# Side-chain recognition between a nanobody and PLK4

The target is the cryptic POLO box 1 (CPB1) domain of the *Drosophila melanogaster* serine/threonine-protein kinase PLK4.

Target sequence: EDRISVPPLNTKRLLPTRYKTKNAIMSILRNGEVVLEFLKFRPTYNEDRINDICRISDDGQRIIIYQPDPGRGLPVREQPPDLQIPSGDCVYNYDNLPSKHWKKYIYGARFVGLVKSK

Starting nanobody, numbered sequentially along its chain: DVQLVESGGGLVQAGGSLRLSCAASGFTSRNNIEYWGRQAPGKGREWVSFIIQGIGRIAYASSVKGRFTISRDNAKNTLYLQMNNLKPEDTALYYCAKIDIFRSGVKRSWGQGTQVTVSS

Predicted complex (target, then binder):
């Protein structure tokens, strides 16, 4: 497949929300940003930890994807971790999002679609 | 096409303050990210603070939180870093950077930097 299978998401007029699934915690923030916290079970800690973070702008066009603490992950809290950009190479635009990240974006787009349907 | 010019660096005593400016020219995107980074002698680059335009989110590195304040003047297209309670470990070349997200791609720009030296 030469392109991602969903259109750009948008959070226009959506209220803040936070929804936890087995594999991810998904949030729409007050400013419209979508934050996906992808979880991985860590036997060392005997708990799920945040392994990857995907942040998507309210218009779906700016995507930031990074590992906040590689090897260890971050503990789950009531709100997403503070934004961290260790370099500029974790920032993507929608049209050129690498295929290795498409599933993350699709997860966010489906989440936003569910919020809109309620 | 984006040009970034930093100013405001210099020599300052520990506990002092400096205000850095980054004047930008050229067209920018709605979804840009503007940030300050620094590089100390013999060390790698580290981020200091950023603003994500469009959503207004601001963040700081833990080492500067509470002491540094990022801001911008939209009319002058200028990014600022107010640095208070400076410490010798803040000594570094400070540079501003910009990431513009266009439909056609992502454009990254950096300034040449301004030296900040904090004496004990």
């Amino acid at each position: 497949e030469d392109r991602i299978s969903v259109p750009p998401l948008n959070t226009k007029r959506l209220l803040p929300t936070r929804y936890k699934t087995k594999n991810a915690i998904m949030s729409i923030l007050r400013n419209g940003e979508v934050v996906l916290e992808f979880l991985k079970f860590r036997p060392t800690y005997n708990e799920d930890r945040i392994n990857d973070i995907c942040r998507i702008s309210d218009d779906g066009q700016r995507i930031i994807i990074y590992q906040p603490d590689p090897g260890r992950g971050l503990p789950v809290r009531e709100q997403p971790p503070d934004l961290q950009i260790p370099s500029g190479d974790c920032v993507y635009n929608y049209d050129n999002l690498p295929s290795k990240h498409w599933k993350k974006y699709i997860y966010g787009a489906r989440f936003v679609g569910l919020v809109k349907s309620k | 096409d984006v040009q970034l010019v930093e100013s405001g660096g210099g020599l300052v005593q520990a506990g002092g303050s400096l205000r850095l400016s980054c004047a930008a020219s050229g067209f920018t995107s709605r979804n840009n990210i503007e940030y300050w980074g620094r590089q100390a002698p013999g060390k790698g680059r580290e981020w200091v603070s950023f603003i994500i335009q469009g959503i207004g989110r601001i963040a700081y590195a833990s080492s500067v939180k509470g002491r540094f304040t990022i801001s911008r003047d939209n009319a002058k297209n200028t990014l600022y870093l107010q640095m208070n309670n400076l410490k010798p470990e803040d000594t570094a070349l400070y540079y501003c950077a910009k990431i513009d997200i266009f439909r056609s791609g992502v454009k990254r720009s950096w300034g040449q930097g301004t030296q900040v030296t904090v004496s004990s």

All structures and binding outcomes here are computed predictions, and none has been measured in an assay.

## The binding loops and the target's charged surface

The first mutant is I101V+S104N, and its predicted effect on affinity is beneficial. In the binder's CDR3, the shorter V101 still rests against target R62 and N93 but lets go of V91, while N104 remains peripheral. Between them, binder R103 settles against target Q61 and D95 and gains a main-chain hydrogen bond with D95, so the benefit may come from a better-seated loop. Both edits are carried forward.

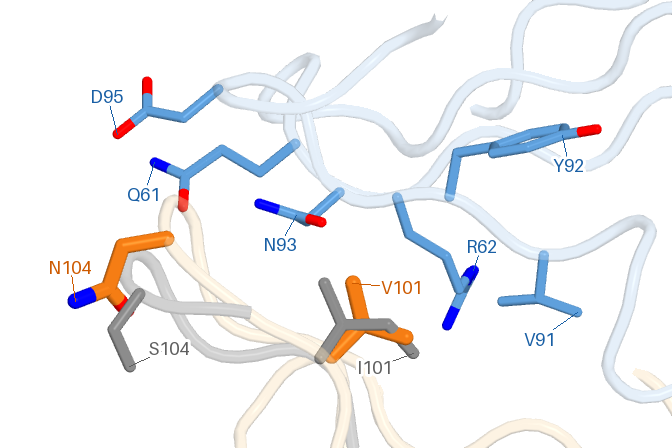
I101V+S104N near target R62, V91, N93 and D95, with old side chains in gray, new ones in orange and target residues in blue. The close-ups each come from a single predicted structure, whose polar contacts are dashed; some don't hold up in repeat predictions, and the text doesn't count them.

Set against the best design so far, the N31D+R57E mutant is predicted to bind more weakly. In CDR2, E57 trades a salt bridge with target E33 for one with R55. In CDR1, D31 gives up hydrogen bonds to target D59 and R62 and brings a negative charge near D59. Uncompensated repulsion there may outweigh the new pairing.

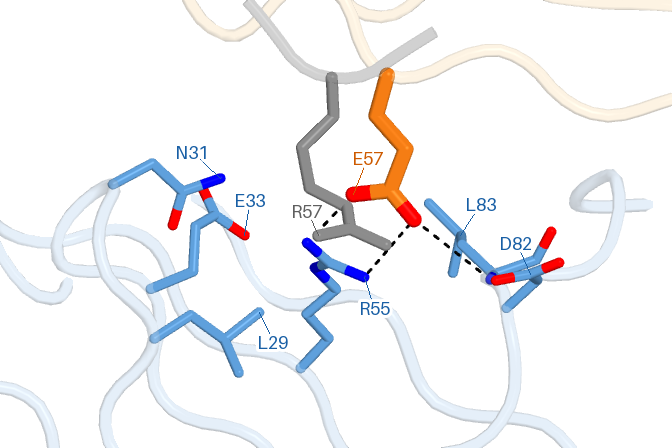
R57E beside target E33, R55 and L83.

Introduced into this binder, N31D+N104G is a large setback for predicted binding. The mutant has no reliable placement on the target, so contacts cannot explain the loss, although it again puts an acid at a position that faced target D59.

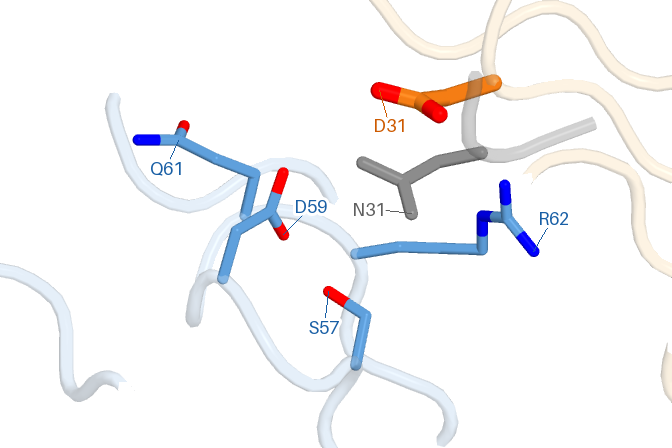
N31D beside target D59, Q61 and R62.

If the binder is given R103S+V106D, it is expected to bind far worse. No dependable complex emerges. The edits remove the arginine that paired with target D95 and put a charge where valine lay against target Y92 and N93, a plausible cost because carboxylates resist burial.

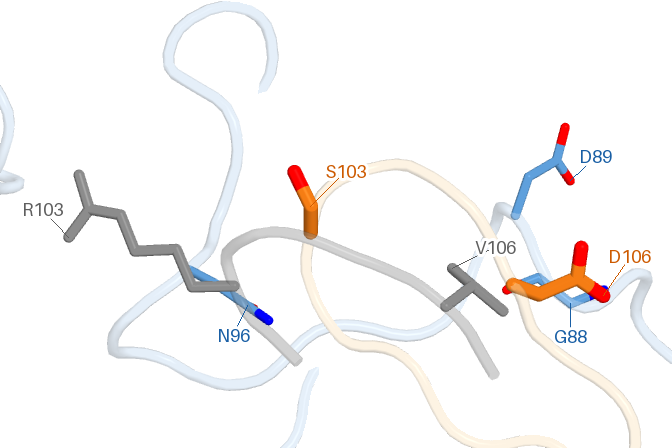
R103S+V106D with target G88, D89 and N96, the old binder laid onto the new pose.

The predicted effect of F50Y+I55F+R103L on affinity is strongly detrimental. Binder F50 had covered target L83, Q84 and I85, and binder I55 had touched target N31 and E33. Both side chains grow while binder position 103 loses its charge, and the resulting pose is too uncertain to show which change matters.

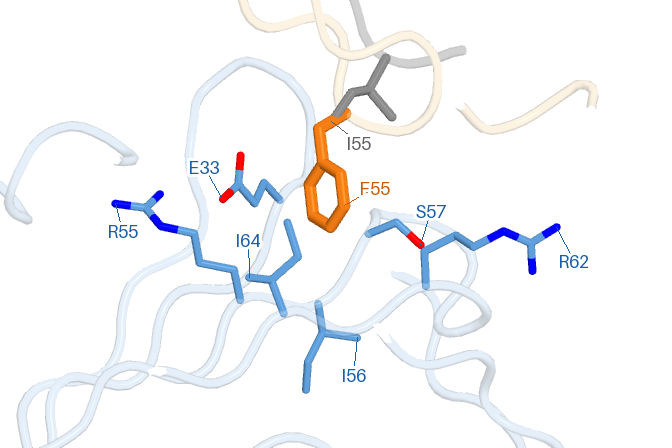
I55F with target E33, R55 and R62, the old binder laid onto the new pose.

Compared with the best design so far, F50W+R103H has weaker modelled binding. Binder W50 hydrogen-bonds to the backbone of target I85 but leaves L83 and Q84. Binder H103 retains backbone bonds to target N93 and D95 without arginine's packing or salt bridge. Lost surface contact at either site could be responsible.

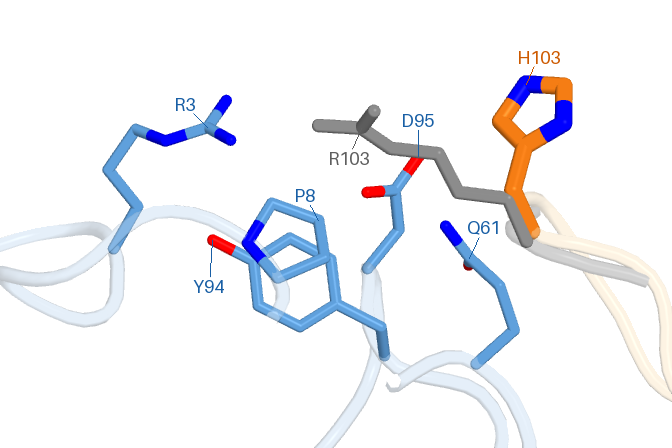
R103H near target Q61, Y94 and D95.

In this binder, R30S+N104G is a major setback for computed binding. Serine in CDR1 cannot replace the salt bridges from R30 to target D58 and D59, while G104 only grazes the target, as asparagine did. Leaving that acidic pair without a positive partner is a likely cost, though glycine may also loosen CDR3.

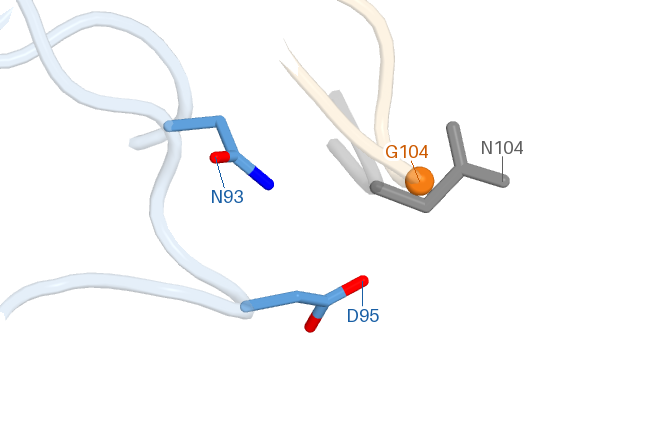
N104G near target N93 and D95.

## CDR2 and its neighbours at the interface

Given G54K+R57E, the binder is expected to bind better. Its position 54, formerly without a stable contact, now forms salt bridges with target D58 and D59. Binder E57 pairs with target R55 and leans on L83, at the price of sitting near E33. Since R57E also appeared in a weaker mutant, the lysine is a plausible contributor, but neither edit is tested alone. Both join the best design so far.

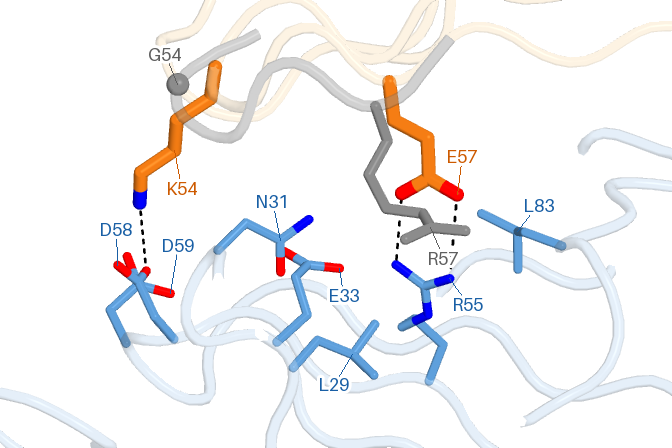
G54K+R57E with target E33, R55, D58, D59 and L83.

The computed effect of Y35S+F50Y+E57V on affinity is severely detrimental. Valine removes the acid that paired with target R55, tyrosine adds a hydroxyl by target L83 and I85, and serine removes a CDR1 ring that only skimmed target G88. Without a trustworthy pose, the cause remains open.

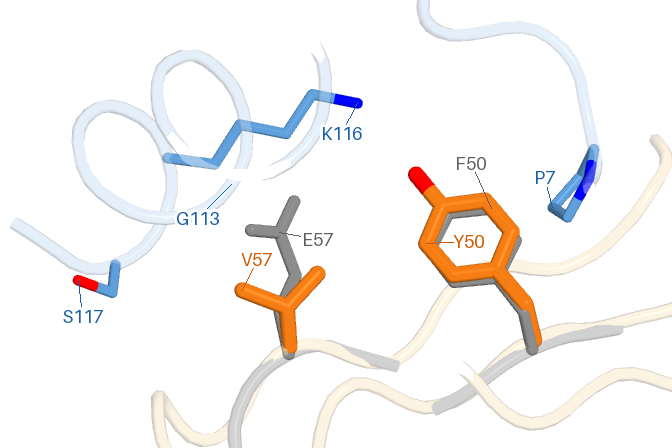
F50Y+E57V with target P7, G113, K116 and S117, the old binder laid onto the new pose.

The I55D+E57Q mutant and the best design so far are predicted to bind about equally. Binder Q57 replaces a salt bridge with hydrogen bonds to target E33 and R55, as suits an amide between opposite charges. Binder D55 swaps packing for a hydrogen bond to target N31 and an unfavorable approach to E33. The exchanges appear to balance, and neither edit is kept.

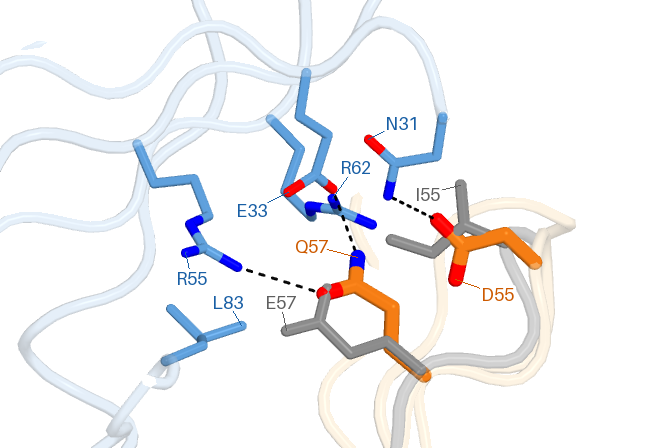
I55D+E57Q beside target N31, E33 and R55.

Introducing I99G+G105T is a large setback for predicted binding. In CDR3, I99 loses the side chain that met target V91, while a branched residue replaces the glycine near target N93 and N96. Lost hydrophobic contact or a distorted loop could be to blame, but the complex is too poorly defined to tell.

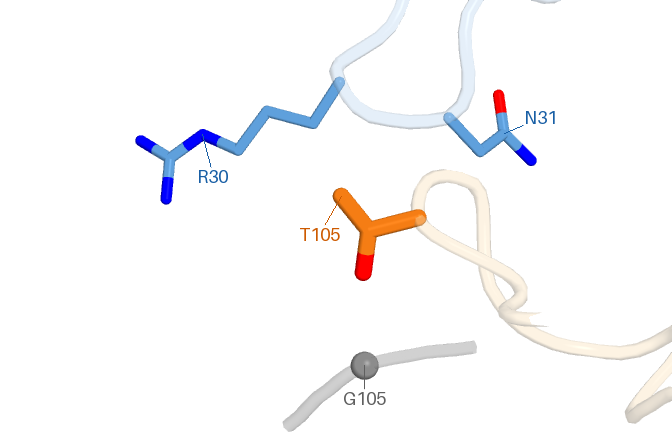
G105T with target R30 and N31, the old binder laid onto the new pose.

If the binder receives F50Y+V101W, it is expected to bind much as before. Its W101 extends to target I64 and V91 and hydrogen-bonds to the Y92 backbone, and its Y50 bonds to the backbone of target L83. However, binder N31 and I33 lose their packing against target R62, which may cancel the gains. The edits are set aside.

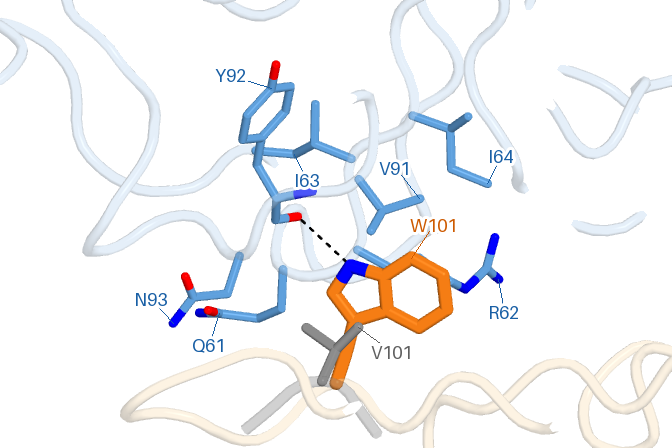
V101W among target R62, I64, V91, Y92 and N93.

For I55E+E57R+N104G, the predicted effect on affinity is detrimental. Binder E55 gains a salt bridge to target R62 but lies close to E33. Binder R57 pairs with target E33 while facing the like charge of R55, and binder G104 loses a backbone hydrogen bond to target N96. The new pairings apparently do not repay these costs.

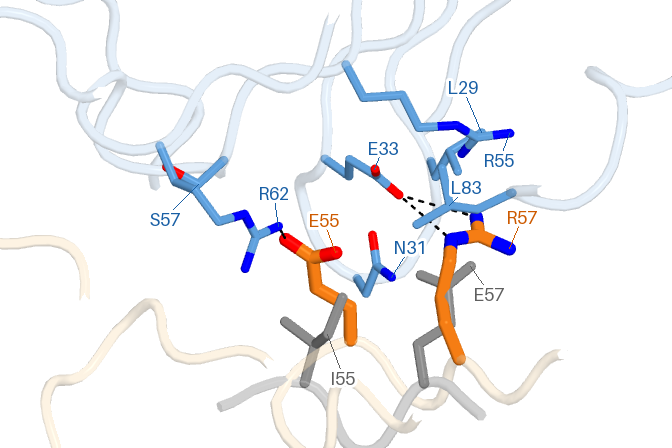
I55E+E57R near target N31, E33, R55 and R62.

## Around target D58, D59 and R62

Against the best design so far, the N31D+K54R+R103P mutant is predicted to bind far more tightly. Binder D31 forms a salt bridge with target R62, despite the nearby D59. Binder R54 keeps the bridges to target D58 and D59 while approaching R62. This suggests a network of alternating charges, which could explain why N31D fared poorly in mutants with glycine at 54. Binder P103 preserves the backbone bond to target N93 and may stiffen CDR3. The credit cannot be divided, and all three edits are carried forward.

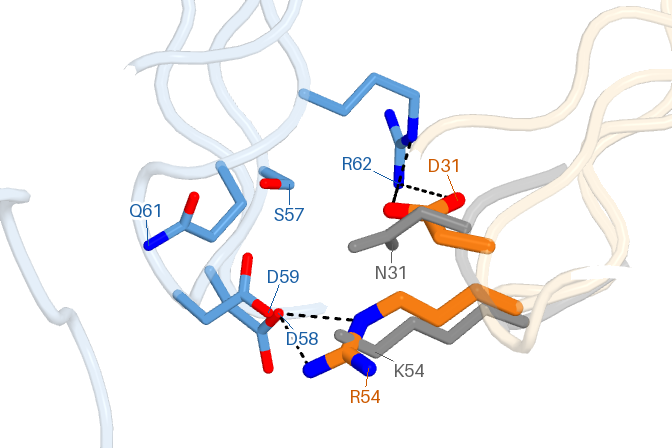
N31D+K54R with target D58, D59 and R62.

Placed in this binder, R54K+E57R is a severe setback for modelled binding. Binder K54 bridges to target D59 but not D58, and binder R57 turns attraction to target R55 into repulsion without pairing with E33. Poorer charge matching across CDR2 is the likely explanation.

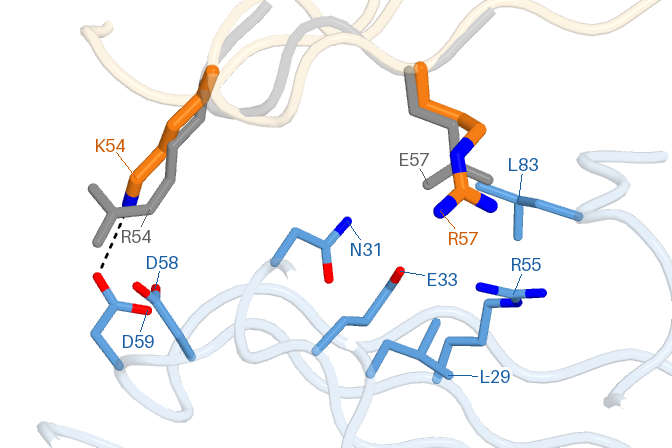
R54K+E57R with target E33, R55, D58 and D59.

With F50W+R54K+G105R, the binder is expected to bind worse. The edited positions largely keep their partners, and R105 stays at the margin. In the framework, however, W47 loses target Q84 and I85, and K65 loses its salt bridge to target D82. The bulkier W50 may disturb how this face sits on the target.

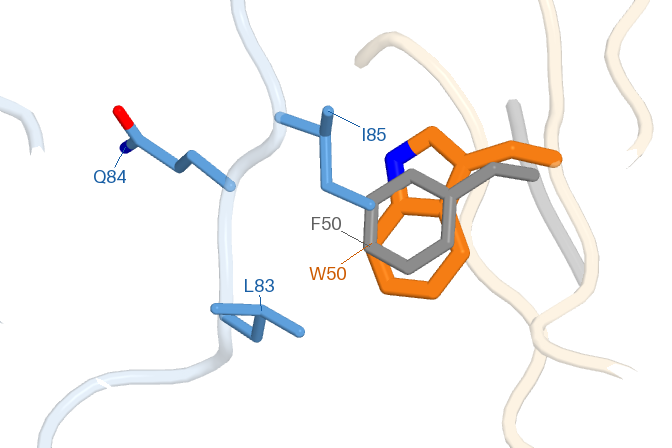
F50W against target L83, Q84 and I85.

From R30S+R54K, essentially no effect on affinity is expected. Binder R30 no longer has a lasting contact to lose, and K54 maintains the bridges to target D58 and D59. Position 54 seems to have taken over the role of R30. The tolerance of lysine also points to the accompanying edits as the trouble in the previous two mutants. The best design so far is unchanged.

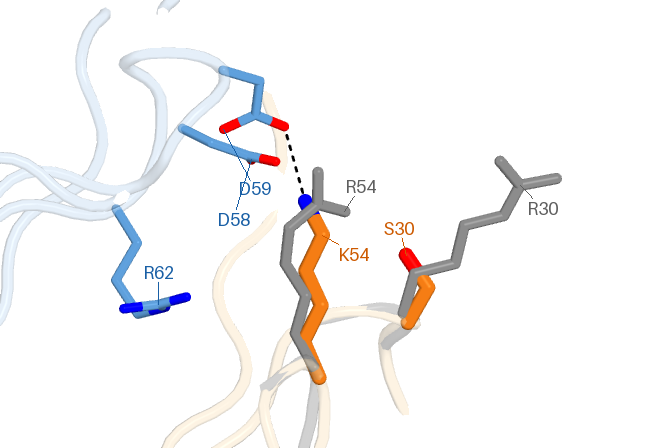
R30S+R54K near target D58, D59 and R62.

## The CDR3 rim

The F102W+G105R mutant roughly matches the best design so far in predicted binding. Before and after the edits, binder position 102 only brushes target N93, and position 105 only brushes N93 and N96. The larger side chains apparently find little to grip, and they are not retained.

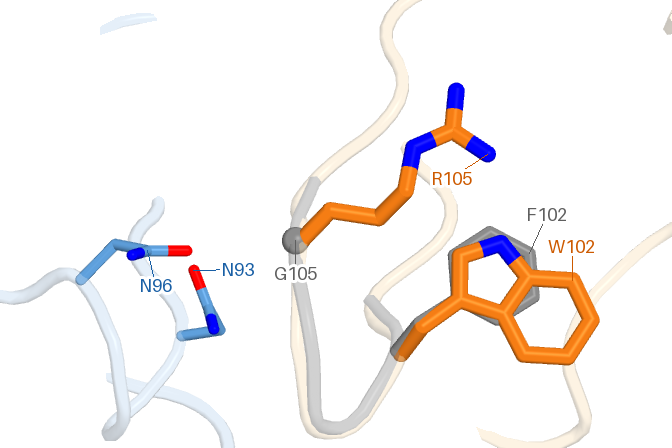
F102W+G105R near target N93 and N96.

## The interface as a whole

The best design overall carries N31D+G54R+R57E+I101V+R103P+S104N relative to the start. It is predicted to bind far better than the starting nanobody, with a confidently modelled interface.

Final sequence: DVQLVESGGGLVQAGGSLRLSCAASGFTSRDNIEYWGRQAPGKGREWVSFIIQRIGEIAYASSVKGRFTISRDNAKNTLYLQMNNLKPEDTALYYCAKIDVFPNGVKRSWGQGTQVTVSS

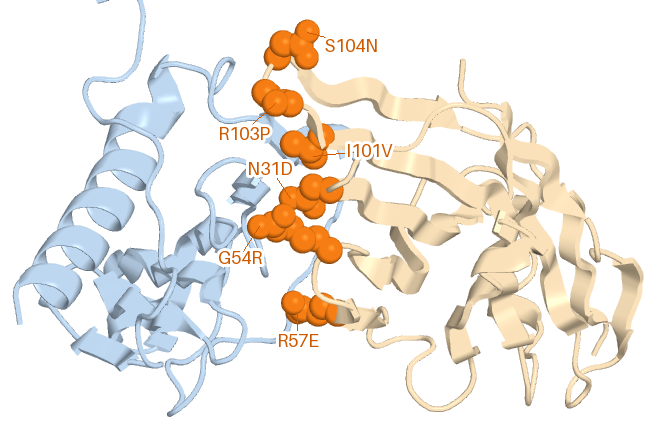
The final complex, with the target in pale blue, the binder in pale orange and side chains that differ from the start as orange spheres.

The predictions favor a binder that answers the target's alternating charges. Binder position 54 wants arginine or lysine for target D58 and D59. Aspartate at binder position 31 can pair with target R62, though it appears in an improved mutant only alongside R54 and P103. At binder position 57, glutamate suits target R55, and glutamine is tolerated in combination with I55D.

They also favor preserving nonpolar contact: binder W47 and F50 along target L83 to P86, binder I33 and I99 on target V91, and binder V101 and V106 around target N93. Binder position 103 holds target N93 through a backbone hydrogen bond and need not be charged. Binder K65 and R108 add polar anchors to target D82 and to the backbone of target G88 and V91, respectively.

The binder changes to avoid, all judged in combination with other edits, are a return to arginine at 57, tryptophan at 50, glycine at 99 or 104, and aspartate at 106. Extra bulk at the CDR3 rim brings no predicted gain, and the predictions disfavor leaving target D58 and D59 without a positive partner.